# Shaping a nanobody against a bacterial YlxR family protein

The starting nanobody covered one helix of its target, a bacterial YlxR family protein, and the loop leading into it. This surface mixes small and hydrophobic residues with charged ones. Nothing was measured: all structures and effects on binding are computed predictions.

Target: MAKARRTPVRTCVACRQEAGKGELIRLVRTRDGAVTLDRTGRASGRGAYVHADGACLEVARKKRSIERALRAGMPPELWSEIGA

Starting nanobody: QVQLVESGGGLVQPGGSLRLSCAASGSITSFNLMGWYRQAPGEQRESVASMFEDGTTVYADSVKGRFTISRDNAKNTVALQMNSLKPEDTAVYYCHALSFEGDEPYRYWGQGTQVTVSS

Numbering is sequential along each chain, not an antibody scheme. Residues belong to the binder unless marked as the target's.

Initially, F52 lay against target G54, L57 and E58, and F100 against target V59 and K62. N32 hydrogen-bonded to target E58, and Y37 to target D53. Each trial modified the best design so far, called the baseline.

## Trial 1: R107H

The binder was modified through R107H, and its predicted affinity rose. Both side chains at this CDR3 position only grazed target A55. V58 gained contact with target D53, while Y37 lost its hydrogen bond there and L98 left target A55. These shifts do not explain the gain. R107H entered the baseline.

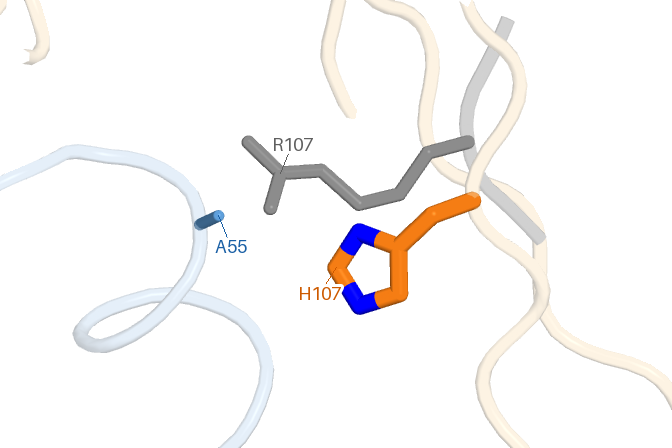
R107H near target A55, with the old side chain gray, the new one orange and target residues blue. In every panel, a dashed line is a polar contact in that particular model; the text goes by what most predictions agree on, which may be fewer bonds.

## Trial 2: V58S + L98V

The V58S + L98V change hurt predicted binding badly. V58 in CDR2 had rested on target D53, and L98 in CDR3 on target E58. The variant could not be placed reliably. Shrinking both may have removed too much hydrophobic surface, though neither can be blamed alone.

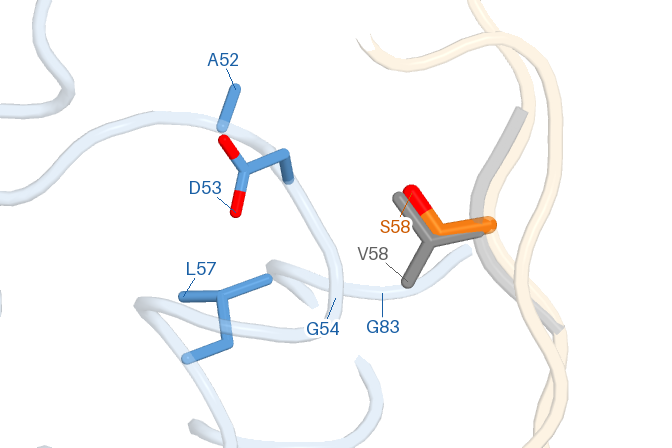
V58S, overlaid on the earlier pose, beside target A52, D53, G54, L57 and G83.

## Trial 3: T56Y

In this binder, T56Y reduced predicted binding. T56 in CDR2 had no lasting contact, whereas tyrosine hydrogen-bonded to the backbone of target S80. The contacts leave the loss unexplained, but an added hydrogen bond evidently guarantees nothing.

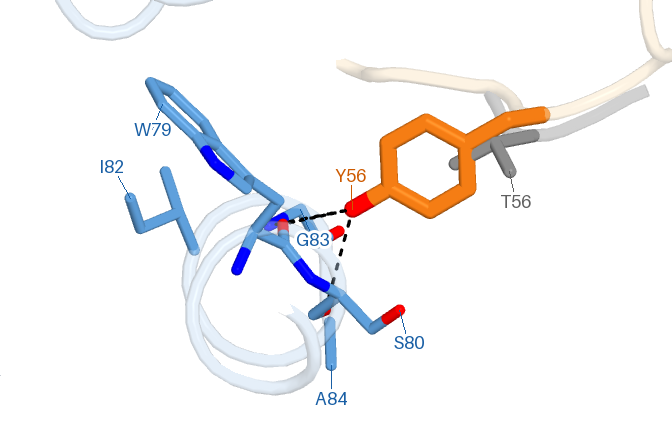
T56Y beside target W79, S80, I82, G83 and A84.

## Trial 4: V58T + H96M

When V58T + H96M was introduced, the modelled complex was weaker. Threonine gave up valine's packing on target D53 and only brushed target G54 and G83. Position 96 in CDR3 stayed marginal to target A55. Y37 regained its bond to target D53, but perhaps too little to offset the looser packing.

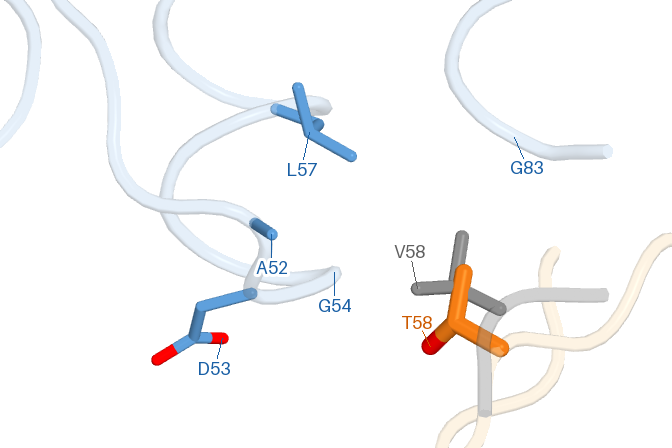
V58T beside target A52, D53, G54, L57 and G83.

## Trial 5: F100L

With F100L in the binder, predicted affinity fell sharply. Leucine kept the CDR3 phenylalanine's contacts with target E58 and K62 but missed target V59, which P105 also lost. The broad ring probably covered this hydrophobic spot better than a branched chain could.

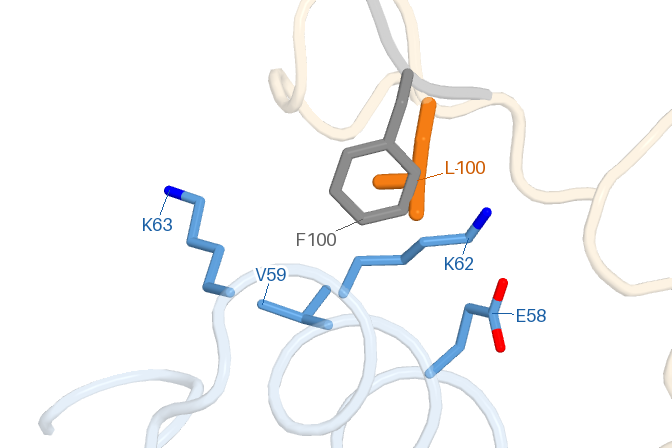
F100L beside target E58, V59, K62 and K63.

## Trial 6: G102L

The binder received G102L, and its predicted affinity held steady. Neither residue at this CDR3 position engaged the target consistently, so the added bulk apparently had nothing to cover. Neighboring D103 gained a backbone hydrogen bond to target K63, but the baseline stayed.

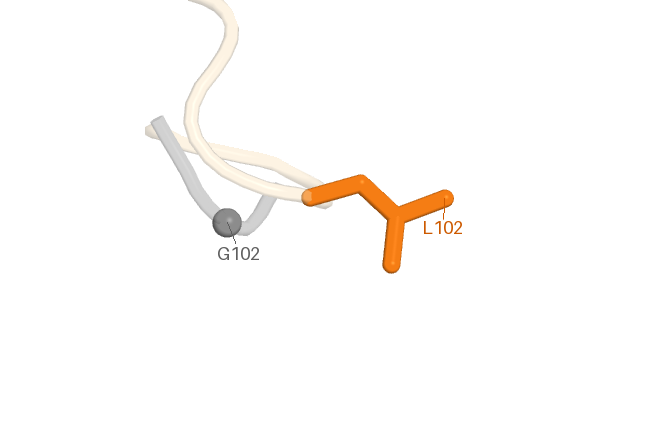
G102L, with no target residue close enough to draw.

## Trial 7: L33T + H96G

The L33T + H96G change severely hurt predicted binding, and no dependable pose emerged. L33 in CDR1 had covered target G54 and A55, with H96 just reaching the latter. Such small target residues offer little bulk, so the binder may need to supply it. The two effects could not be separated.

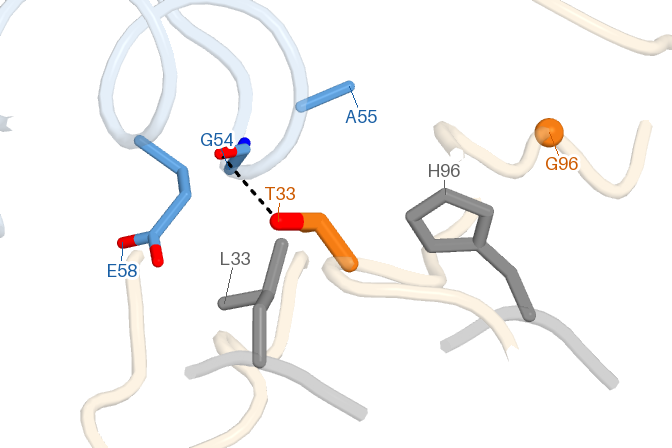
L33T + H96G near target G54, A55 and E58.

## Trial 8: V58Y

In this binder, V58Y greatly boosted predicted binding. Valine had packed only on target D53. Tyrosine spread across target A52, D53 and L57 and hydrogen-bonded to the backbone of target A52. Y37 regained its bond to target D53, although N32 lost its own to target E58. A ring with a polar tip seems suited to this mix of hydrophobic surface and exposed backbone. V58Y joined the baseline.

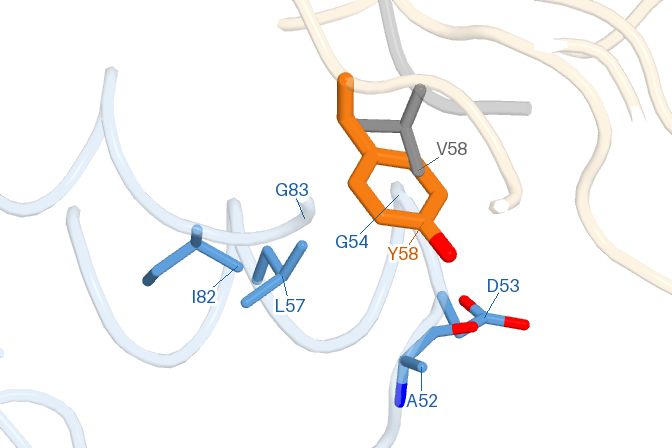
V58Y beside target A52, D53, G54, L57, I82 and G83.

## Trial 9: N32D

When N32D was introduced, the predicted complex weakened. The CDR1 asparagine had leaned on target E58. Aspartate formed a salt bridge with target K62 but also put negative charge beside that glutamate, and F52 lost target L57. Repulsion plausibly outweighed the new attraction.

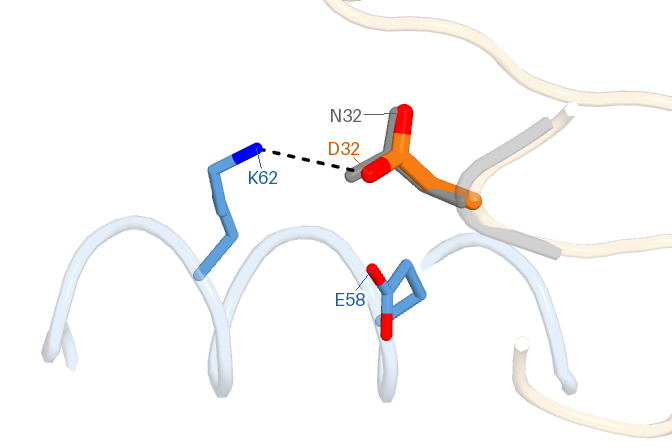
N32D beside target E58 and K62.

## Trial 10: F52S + T56Y

Putting F52S + T56Y into CDR2 raised predicted affinity. Serine surrendered phenylalanine's packing on target L57, E58 and R61. Tyrosine settled against target R61 and W79, which threonine had only skimmed; an aromatic ring suits both flat side chains.

T56Y alone had lowered predicted binding in trial 3, so removing F52 may have made room for it. However, V58Y had also arrived since then, and F52S was never tried alone. Both changes were carried forward.

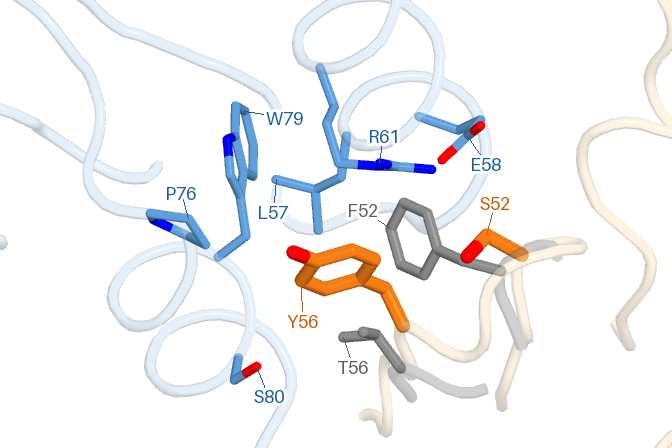
F52S + T56Y beside target L57, E58, R61, P76, W79 and S80.

## Trial 11: Y58D

The binder was altered through Y58D, and its predicted affinity dropped steeply. Aspartate still touched target G54 and L57 but lost target A52, D53 and G83. Hydrogen bonds from Y37 and S47 to the target backbone vanished, as did binder D54's salt bridge with target R61. A short acid probably fitted poorly beside acidic target D53.

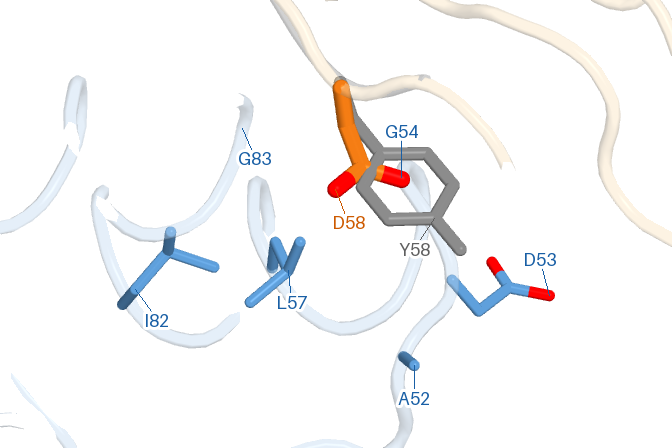
Y58D beside target A52, D53, G54, L57, I82 and G83.

## Trial 12: Y59D

The Y59D change was neutral for predicted binding and was not kept. This CDR2 position bonded to target G83 backbone to backbone, which aspartate did just as tyrosine had.

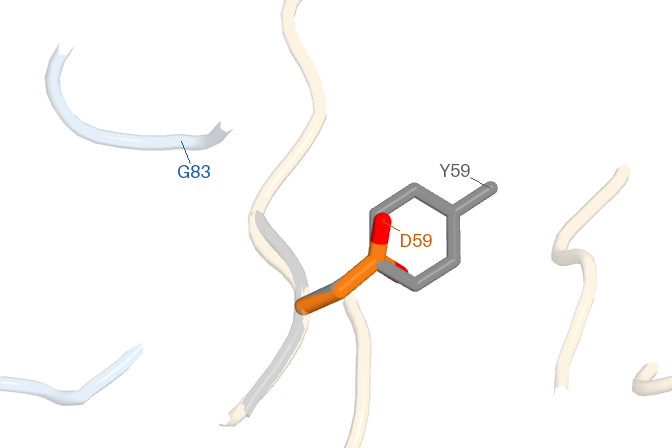
Y59D beside target G83.

## Trial 13: S50P + F100Y

In this binder, S50P + F100Y strongly reduced predicted binding. Proline in CDR2 pressed on target G54, which serine had hardly reached. Tyrosine at 100 kept target K62 but lost target V59 and K63. Y58 and Y59 both lost their hydrogen bonds to the target backbone. Proline's rigidity, the added hydroxyl or both could be responsible.

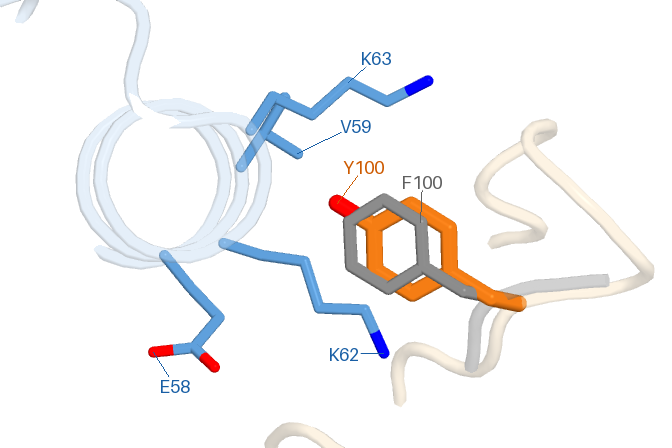
F100Y beside target E58, V59, K62 and K63.

## Trial 14: Y56N + H107F

When Y56N + H107F was introduced, the modelled complex was weaker. Asparagine only skimmed target R61 and W79, where tyrosine had packed. Phenylalanine at 107 reached target A55 and V59 better than histidine had. Losing the ring at 56 may have cost more, though the pairing leaves this uncertain.

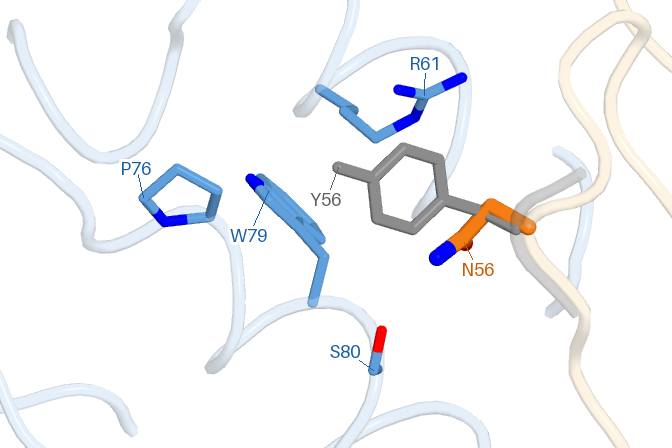
Y56N beside target R61, P76, W79 and S80.

## Trial 15: D103N

With D103N in CDR3, predicted affinity held. A faint contact with target K63 became a backbone hydrogen bond, and the lost charge seemed unimportant at this edge. The baseline stood.

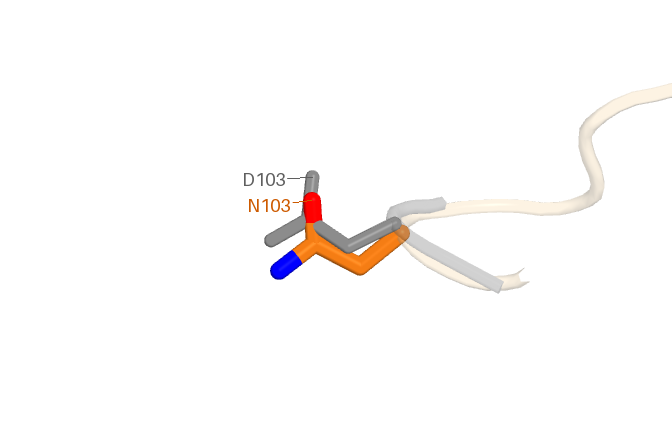
D103N, with no target residue near enough to draw.

## Trial 16: S52A + L98I

The binder received S52A + L98I, and its predicted affinity barely moved. Alanine, like serine, only grazed target E58 and R61. Packing at 98 shifted from target E58 to A55. Y56 gained a bond to the backbone of target W79, while L33 and F100 lost some contact. These conservative changes apparently traded comparable interactions, and neither was kept.

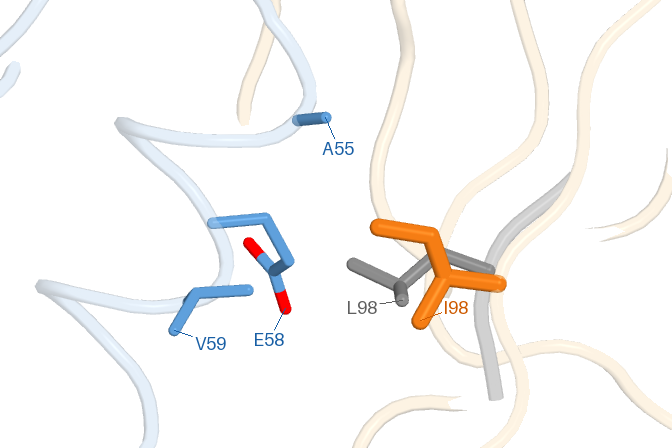
L98I beside target A55, E58 and V59.

## Trial 17: Y58R

The Y58R change hurt predicted binding greatly. The binder took a different pose, with arginine hydrogen-bonded to target H51 and lying against target H51 and D53. Tyrosine's contacts with target A52, G54, L57 and G83 were gone. Even a charge complementary to target D53 apparently could not replace the ring's fit.

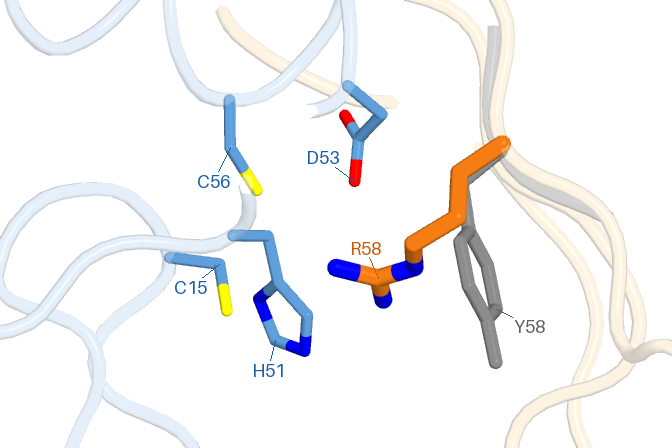
Y58R, with the old binder overlaid on the new pose, beside target C15, H51, D53 and C56.

## Trial 18: Y59T

In this binder, Y59T left predicted binding essentially unaltered and was not adopted. The main-chain bond to target G83 persisted, as with aspartate, suggesting that this side chain mattered little.

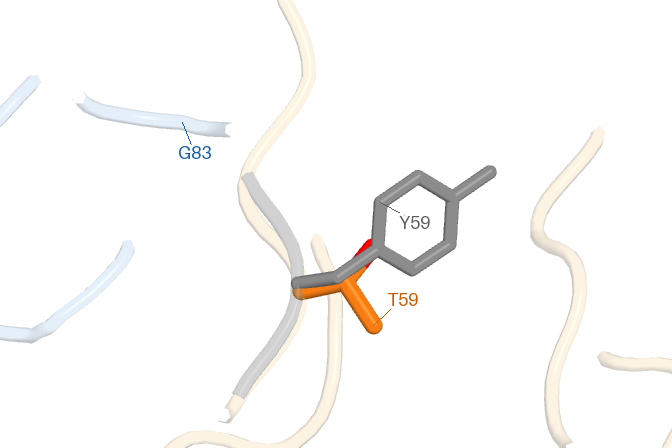
Y59T beside target G83.

## The final design

The best design came from trial 10 and carried F52S + T56Y + V58Y + R107H. Its interface was modelled with confidence, and its predicted binding far exceeded that of the start.

Final nanobody: QVQLVESGGGLVQPGGSLRLSCAASGSITSFNLMGWYRQAPGEQRESVASMSEDGYTYYADSVKGRFTISRDNAKNTVALQMNSLKPEDTAVYYCHALSFEGDEPYHYWGQGTQVTVSS

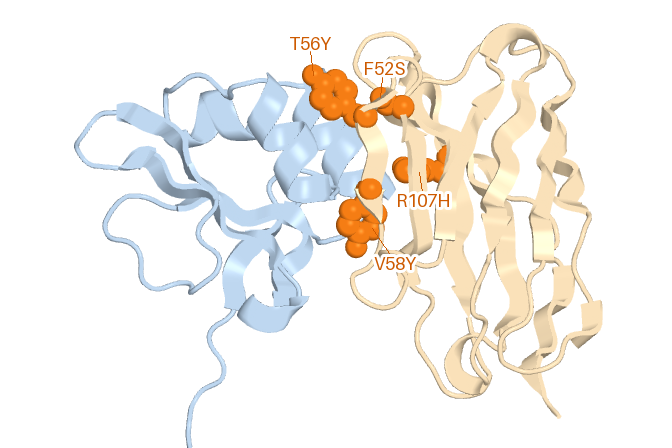
The final complex, with the target pale blue, the binder pale orange and side chains differing from the start as orange spheres.

## What this target wants from a binder

The predictions favor aromatic side chains at the main contact sites. The clearest is tyrosine at 58, spanning target A52, D53, G54, L57 and G83 and bonding to the backbone. Phenylalanine at 100 covers target V59, K62 and K63. Tyrosine at 56 suits target R61 and W79, though it was favored only alongside Y58 and a small residue at 52.

Hydrophobic bulk at 33 and 98 appears worth keeping, on the evidence of paired changes. Y37 and S47 add hydrogen bonds around target D53 to A55, and binder D54 pairs with target R61. Histidine was preferred to arginine at 107 for unclear reasons, while 59, 102 and 103 tolerated the substitutions tried.

The predictions argue against small or charged residues at 58, leucine at 100, an acid at 32 beside target E58, and S50P combined with F100Y. Overall, they favor broad, well-fitted packing over an isolated extra hydrogen bond or salt bridge.